An arginine on a helix of the target, an N-acetyltransferase from Streptomyces, stood out at the site covered by this 85-residue minibinder, offering both a charged tip and a long aliphatic stem. All structures and binding outcomes described here were computed, and none was measured.

Target sequence: MLVKWCDRGHLRWRGDRKDLAVTTVVLRSTDLTLRPWEQGDAGVLAALADDEEVRRWTSHRVAGLQDAVRWIATQEAGWESGKRLSFAILMTGRVVGHIVLKQSGGETRGEVGYWTGASARGLGVASRAVELLTTWAFDTRTEVGLSRLELIHNAGNPASCRVAQKAGYTLESVLPPRAPHEAEGHLHARERSTVHLS

Starting binder: VKFRIEFSEDDPIADGVITYDGEKYAVVVRKVSDDELKIYVVKNGKLLSARVNLDTKELFVGGKFYPVSSYDDMAEIIVEVFRSM

In silico complex, binder last:
């Protein structure tokens, strides 16, 4: 059992006590909201992650409040790096799922991942969230040159295939099994439209 | 009061514990920068967020700033705020 400081003689706040001029990203469409995860969500996250379908189709496990707090802290770090932009999916003000945009620096390609809890399944929530994120990403991340988004799911998961199709992601390839996934994957992709931009 | 935490080389997030008056409080700490930590304290289904500037030695918790001089000083303040919730 050790007590350790971060080994530094001096610490400076990152900016002042206010956030940088860049505002929190919030996406809205009818009854759907995408916003960054907050530590106040830890309780509902723990409940959603304790779901058989989330456990079946994802490799992430969140067991209890402390684990949820750690998971949300990881998402906060992803926003700061700019490489992993994670959102809570809210339906009528209630957190019902997760969606994330992942993009390595310097690449024009990003990846979308998501999951929803039982209460949001069969209601078109996932496909609407994917479409909302996709539209935002293509409209607003032009300074990093984003031109293509990919969605990869377990080949044996037809619900994810339908979500991708409804959001306009075309099936492009079948991927071999890769850890932590033991089954083949489907790669769906959507290219940024250059014909209809206004 | 005793504050125990250890960061991995490549992980800006660590689990820790504060022991205060014989009780243990679970802690998650995120290294925001070399000089800034965000601290989350969890016990009995409750959560308190705090942050500390290691250079200026200022802790922000419960909507107030506190000067701090050590790990144990900081941990005591955090737990006292937590218990008042």
């Amino acid at each position: 059992m050790l007590v350790k400081w971060c080994d530094r003689g001096h610490l400076r706040w990152r900016g002042d006590r206010k956030d940088l001029a860049v505002t929190t990203v919030v996406l809205r469409s009818t009854d759907l909201t995408l916003r960054p995860w907050e530590q106040g969500d830890a309780g509902v996250l723990a409940a959603l992650a304790d779901d058989e379908e989330v456990r079946r189709w994802t490799s992430h496990r969140v067991a209890g409040l402390q684990d949820a707090v750690r998971w949300i802290a990881t998402q906060e770090a992803g926003w700061e790096s700019g490489k992993r932009l994670s959102f809570a999916i809210l339906m009528t003000g209630r957190v019902v799922g997760h969606i994330v945009l992942k993009q390595s620096g310097g690449e024009t390609r990003g990846e979308v991942g998501y999951w929803t809890g039982a209460s949001a399944r069969g209601l078109g929530v996932a496909s609407r969230a994917v479409e909302l994120l996709t539209t935002w990403a293509f409209d607003t991340r032009t300074e990093v040159g984003l031109s293509r988004l990919e969605l990869i799911h377990n080949a044996g998961n037809p619900a994810s295939c339908r979500v991708a199709q409804k959001a306009g992601y075309t099936l492009e390839s079948v991927l071999p099994p890769r850890a932590p996934h033991e089954a083949e994957g489907h790669l769906h992709a959507r290219e940024r439209s250059t014909v209809h931009l206004s | 009061v005793k504050f125990r935490i250890e960061f991995s080389e490549d992980d800006p997030i660590a689990d820790g514990v504060i022991t205060y008056d014989g009780e243990k409080y679970a802690v998650v700490v995120r290294k925001v920068s070399d000089d800034e930590l965000k601290i989350y304290v969890v016990k009995n289904g409750k959560l308190l967020s705090a942050r500390v500037n290691l250079d200026t030695k200022e802790l922000f918790v419960g909507g107030k700033f506190y000067p701090v001089s050590s790990y144990d000083d900081m941990a005591e303040i955090i737990v006292e705020v937590f218990r008042s919730m």

In the starting model, the binder's sheet lay against that helix. Target Arg70 formed salt bridges with binder Asp11 and Asp15 and a hydrogen bond with the backbone of binder Ile13. Binder Val28, Tyr40, Val42 and Leu47 gathered around target Val69, while binder Arg30 paired with target Glu76 and Glu80. Other binder residues, including Glu6 and Tyr71, reached the target's N-terminal segment.

## Variant 1: A14G

With A14G engineered into the binder, the target was predicted to find it an essentially unchanged partner. Binder Ala14, on strand 2, had only grazed target Arg70, and glycine made no lasting contact. The binder moved, bringing its Tyr40 against target Ala73. The methyl group apparently contributed little, and the starting design remained the running best.

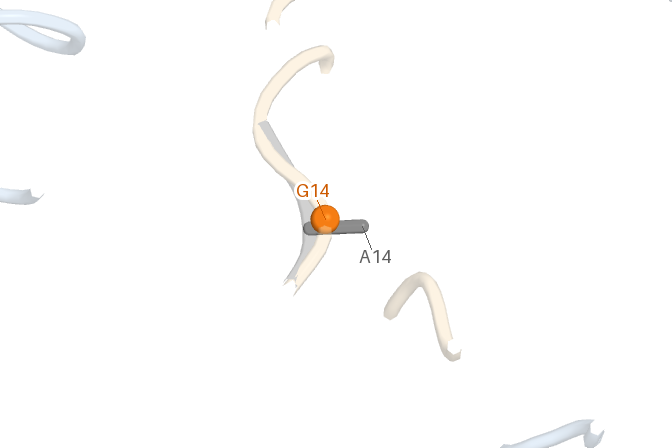
A14G, with the old binder overlaid on the new pose, the old side chain gray and the new residue orange; target residues, otherwise blue, are too distant to appear. Throughout, dashed lines are the polar contacts of just the one model drawn; the discussion ignores those that don't recur across predictions.

## Variant 2: V32F/L37R

Carrying V32F/L37R, the binder was impaired in predicted binding relative to the running best. On strand 3, Phe32 rested against target Glu80, which valine had only brushed, but binder Arg30 lost its packing against target Glu76. Binder position 37, on strand 4, had no stable contact with the target as either residue. A charge in place of leucine may have disturbed the binder's own packing, though neither mutation was tested alone. Both were dropped.

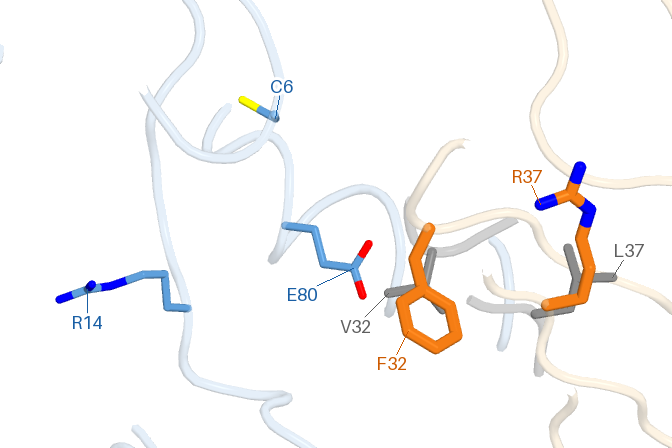
V32F/L37R, shown with target Cys6, Arg14 and Glu80.

## Variant 3: I13V

Once I13V was introduced, the modelled interaction with the target strengthened. Binder Ile13, on strand 2, had touched target Arg70, Ala73 and Thr74. Valine kept the packing with Arg70 and Ala73, while the Thr74 contact and the backbone hydrogen bond were absent from this model. Those losses do not explain a gain, but a shorter, still β-branched side chain may have let the sheet settle more comfortably on the helix. I13V was carried forward.

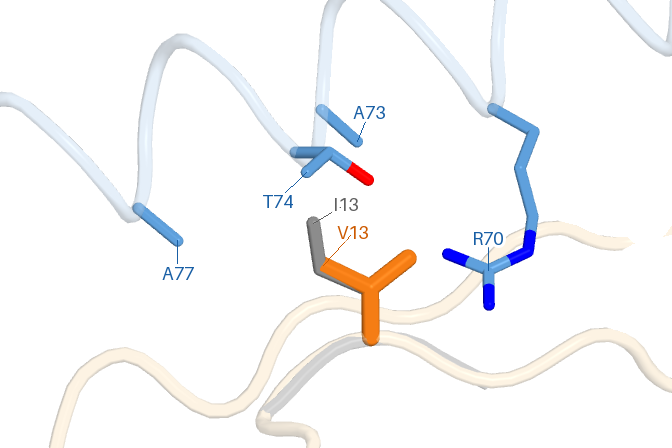
I13V beside target Arg70, Ala73, Thr74 and Ala77, with the old binder overlaid on the new pose.

## Variant 4: K57F/S70M

With K57F/S70M built in, the target was expected to find the binder a far looser partner. Binder Lys57, on strand 6, and Ser70, in a loop, had not engaged the target. In the altered pose, Phe57 met target Leu11 and Met70 met target Gly9. These added hydrophobic side chains lay away from the target helix and may have favored a poorer placement. The pair was not kept.

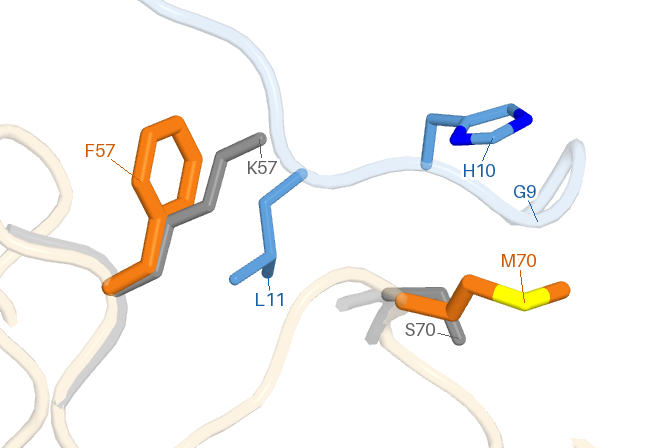
K57F/S70M near target Gly9, His10 and Leu11, with the old binder overlaid on the new pose.

## Variant 5: S49L

Carrying S49L, the binder was severely impaired in computed binding against the running best. Neither serine nor leucine at this strand 5 position held a contact with the target, so the contacts left the loss unexplained. The larger side chain might have crowded its neighbors within the binder. Ser49 stayed.

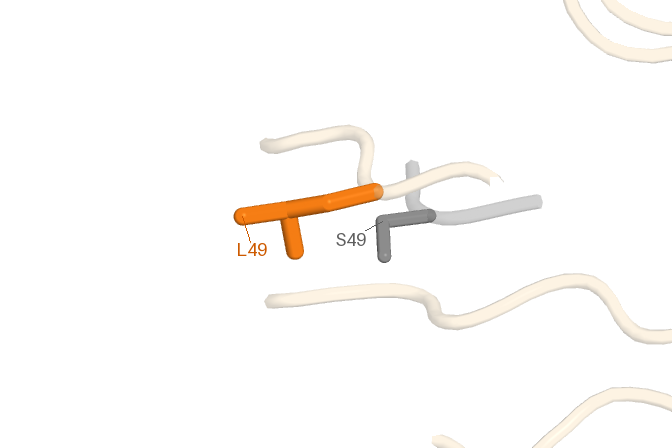
S49L, with no target residue near enough to be drawn.

## Variant 6: S49L/D55E

Once S49L/D55E was introduced, the predicted interaction weakened sharply. Binder position 49 and loop position 55 made no consistent target contact before or after, and binder Val42 drew away from target Gln66. S49L alone had already produced a large loss, so D55E was not needed to account for this one, and it brought no evident rescue. The I13V design remained the running best.

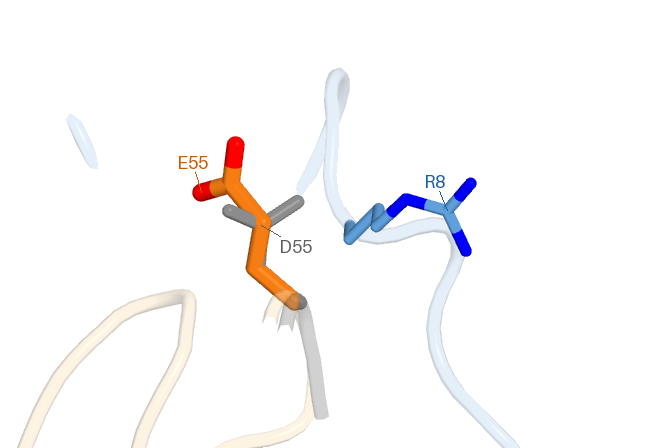
D55E and target Arg8, with the old binder overlaid on the new pose.

## Variant 7: L54F/F65D

With L54F/F65D in place, the target was predicted to find the binder much the same partner as before. Loop residue Phe54 reached target Trp5, which leucine had not, while position 65 on strand 7 stayed out of contact. Binder Glu6 picked up target Leu2, and binder Ala26 lost target Gln66. Gains at the target's N-terminus may have been offset on the helix, or may simply have mattered little. Neither mutation was retained.

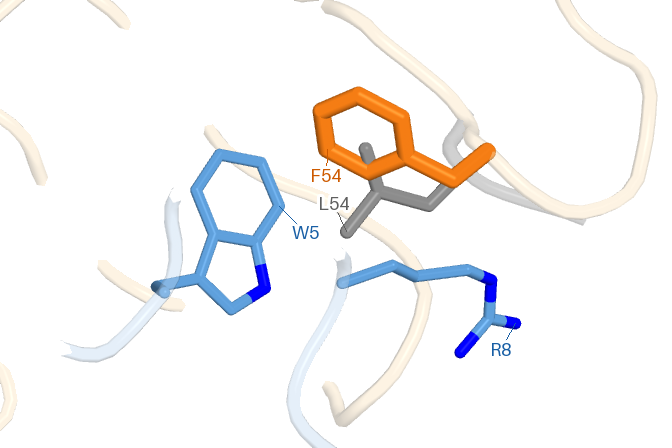
L54F near target Trp5 and Arg8, with the old binder overlaid on the new pose.

## Variant 8: Y71L

Carrying Y71L, the binder was about level with the running best in predicted binding. Tyr71, on the binder's helix, had leaned on target Trp5, and leucine did likewise. This contact seemed to need neither the aromatic ring nor its hydroxyl. With nothing gained, Tyr71 was kept.

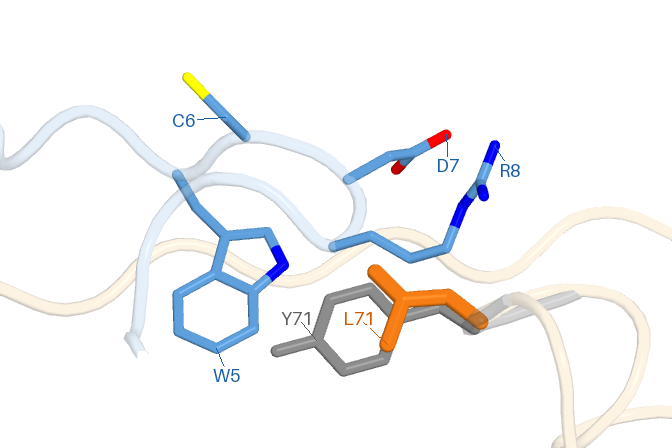
Y71L with target Trp5, Cys6, Asp7 and Arg8, the old binder overlaid on the new pose.

## Variant 9: N53W/D55E

Once N53W/D55E was introduced, the computed interaction weakened. Binder Asn53, on strand 5, had made no lasting target contact, and tryptophan only skimmed target Arg14. Glu55 again found no partner, and binder Val42 again lost target Gln66. The bulky indole thus added little interface, though its effect could not be separated from that of D55E. Both were discarded.

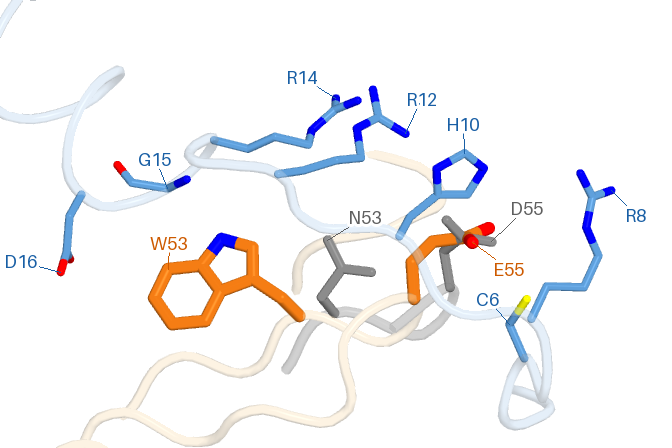
N53W/D55E among target residues including Arg8, His10, Arg12 and Arg14.

## Variant 10: V32Y/F65Y

With V32Y/F65Y engineered in, the target was expected to find the binder a looser partner. Tyr32 lay against target Glu80 more fully than valine had, and Tyr65, like phenylalanine, stayed off the target. Binder Pro12 gained target Ala77, and binder Tyr71 gained target Val3. Both variants with an aromatic residue at position 32 had now lost ground, suggesting that a ring beside the target's carboxylate was a poor match, although each carried a second mutation. The running best still held only I13V.

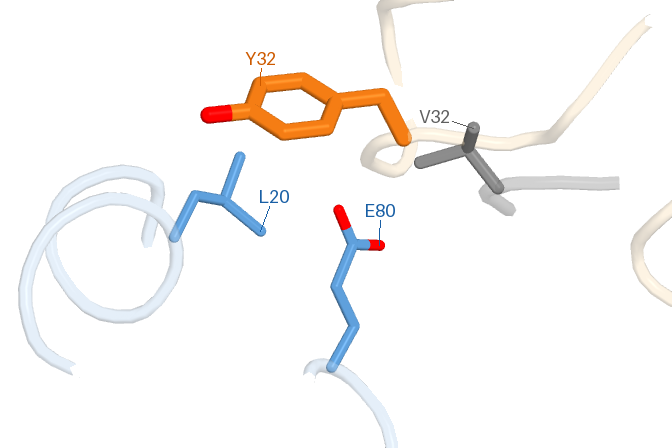
V32Y, shown with target Leu20 and Glu80.

## Variant 11: R30L/E80K

Carrying R30L/E80K, the binder was improved in predicted binding over the running best. Binder Arg30, on strand 3, had formed salt bridges with target Glu76 and Glu80. Leucine gave these up, along with a contact to target Ala73, but still lay against target Glu76 and Ala77. Binder Lys38, on strand 4, took over the pairing with Glu76.

Exposed salt bridges often yield little net energy because their charges must shed water, so a compact nonpolar residue may have suited the surface near target Ala77 better. E80K, on the binder's own helix, made no target contact as either residue, though it made the binder's net charge more positive. Neither mutation could be credited alone, and both joined I13V in the running best.

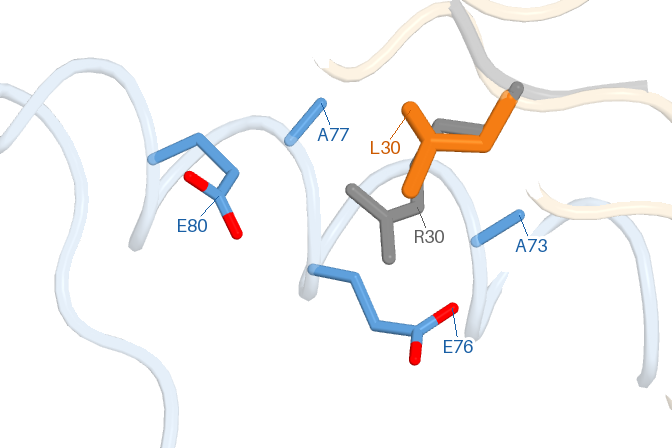
R30L facing target Ala73, Glu76, Ala77 and Glu80.

## Variant 12: D15P/L47I

Once D15P/L47I was introduced, the modelled interaction persisted at about the same strength. Pro15, on strand 2, still touched target Arg70 but could not keep aspartate's salt bridge, and binder Asp11 and Val13 also lost their hold on that arginine. On strand 5, Ile47 kept target Val69 and exchanged target Gln39 for Leu65. The contacts did not explain why such losses around Arg70 cost so little, unless the new hydrophobic contact compensated. The pair was not adopted.

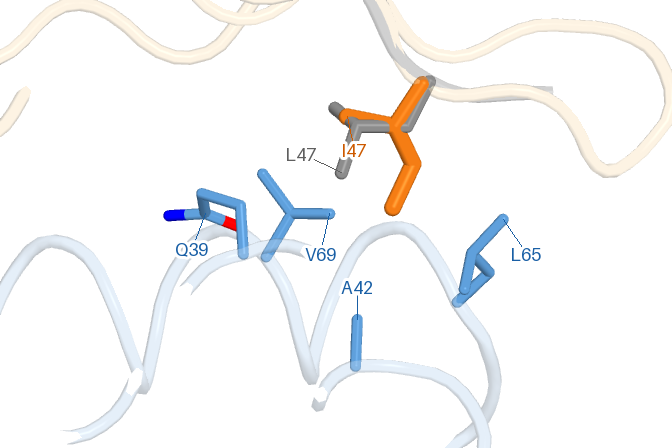
L47I with target Gln39, Ala42, Leu65 and Val69, the old binder overlaid on the new pose.

## Variant 13: V13W/Y40Q

With V13W/Y40Q built in, the target was predicted to find the binder a much looser partner. The variant could not be placed reliably, so its contacts were unknown. In the running best, Val13 sat against target Arg70 and Ala73, with its backbone hydrogen bond to Arg70 present again. Tyr40, on strand 4, spanned target Gln39, Val69 and Ala73 and hydrogen-bonded to target Glu76. Tryptophan may have been too large for its place, glutamine too slight to replace the ring, or both. Neither was kept.

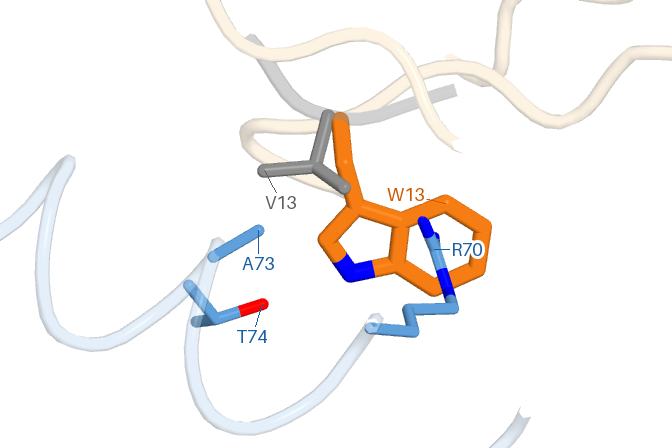
V13W near target Arg70, Ala73 and Thr74, with the variant overlaid on the earlier design's pose.

## Variant 14: D11Y/V28Y

Carrying D11Y/V28Y, the binder fell far below the running best in computed binding. In the loop, Tyr11 lay against target Arg70 where aspartate had made a salt bridge. On strand 3, Tyr28 kept valine's contacts with target Val69 and Arg70 and added Gln66. Binder Leu54 reached target Trp5, but binder Val13 lost both its packing and its hydrogen bond with Arg70. Similar losses had been tolerated in variant 12, so crowding by the added rings seemed a likelier cause than the missing bonds alone. The mutations were dropped.

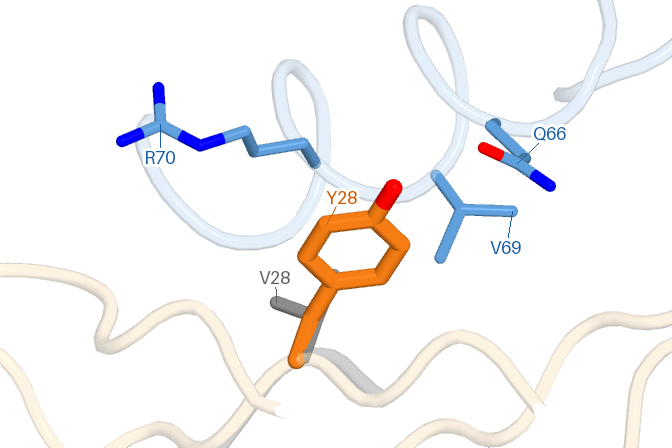
V28Y against target Gln66, Val69 and Arg70, with the old binder overlaid on the new pose.

## Variant 15: L47M

Once L47M was introduced, the predicted interaction held roughly steady. Methionine kept leucine's contact with target Gln39 but not with Val69, and binder Phe65 came against target Arg14. Together with the isoleucine variant, this suggested that position 47 accepted nonpolar side chains of different shapes. Leu47 stayed.

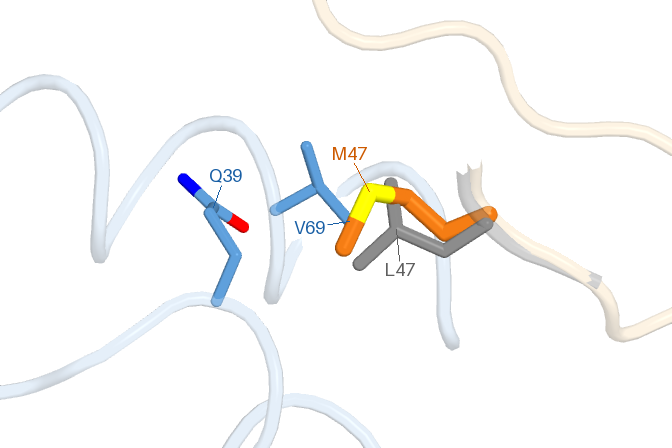
L47M with target Gln39 and Val69, the old binder overlaid on the new pose.

## Variant 16: V13S

With V13S engineered in, the target was expected to find the binder a far looser partner. Serine hydrogen-bonded to target Arg70 but lost valine's packing against Arg70 and Ala73, and binder Tyr40 also slipped off Ala73. As a lone mutation, this pointed to a need for nonpolar contact at position 13, which isoleucine had supplied and valine had apparently supplied with a better fit. Val13 was retained.

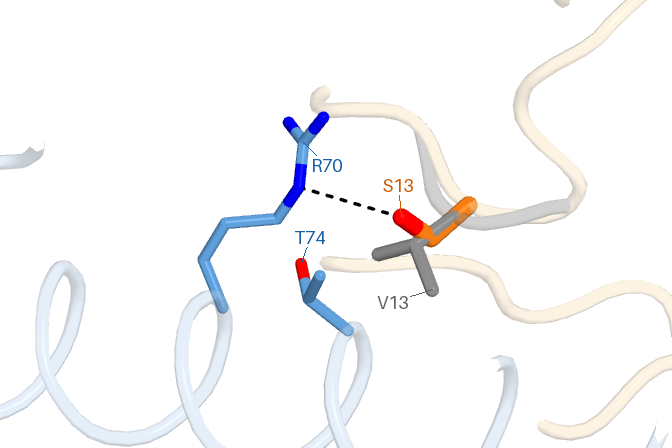
V13S beside target Arg70 and Thr74, with the old binder overlaid on the new pose.

## Variant 17: A26S

Carrying A26S, the binder was essentially unchanged from the running best in modelled binding. On strand 3, alanine's packing against target Gln66 became a hydrogen bond from serine, and binder Pro12 gained target Ala77. The new bond probably did little more than replace bonds to water. A26S was not carried forward.

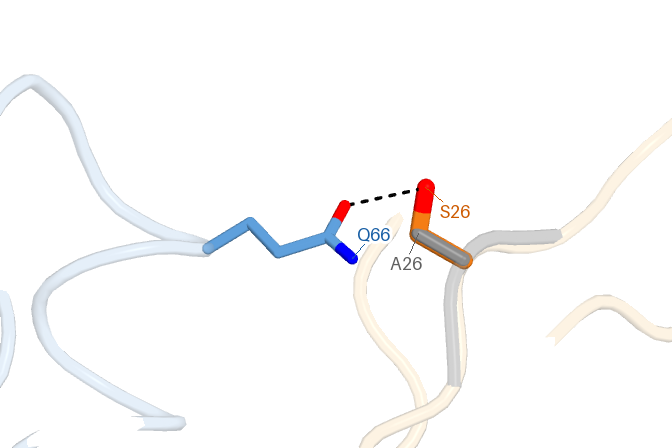
A26S and target Gln66, with the old binder overlaid on the new pose.

## The resulting design

The best design overall carried I13V/R30L/E80K. Its predicted binding was far better than that of the start, and its interface was modelled with confidence.

Final binder: VKFRIEFSEDDPVADGVITYDGEKYAVVVLKVSDDELKIYVVKNGKLLSARVNLDTKELFVGGKFYPVSSYDDMAEIIVKVFRSM

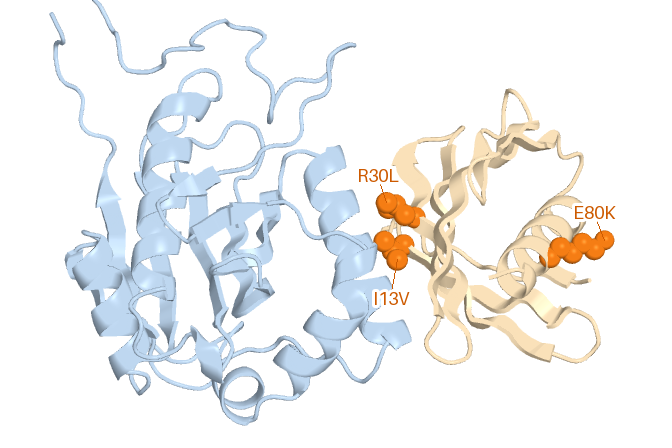
The whole final complex, with the target pale blue, the binder pale orange and the side chains changed by I13V/R30L/E80K as orange spheres.

## What the target wanted

The predictions favored a sheet of mostly compact nonpolar side chains laid along the target helix from Leu65 to Ala77. Binder position 13 gave the clearest evidence: against target Arg70 and Ala73, valine did better than isoleucine and far better than serine. Binder Val28, Tyr40, Val42 and Leu47 enclosed target Val69, with the tyrosine also hydrogen-bonding to target Glu76. Binder Leu30, with Lys38 supplying the salt bridge to Glu76, was favored over Arg30, though only tested alongside E80K. Binder Asp11 and Asp15 complemented the charge of target Arg70, yet one variant lost those salt bridges without clear cost. Binder position 26 accepted alanine or serine, and position 47 accepted other nonpolar residues.

The predictions disfavored serine at binder position 13 and leucine at 49, even though the latter lay off the interface. They also disfavored paired mutations that placed large aromatics at binder positions 11, 13, 28, 32, 53 or 57, one of which also removed Tyr40. Extra contacts with the target's N-terminal segment brought no predicted benefit, and a close fit on the helix appeared to matter more than a wider footprint.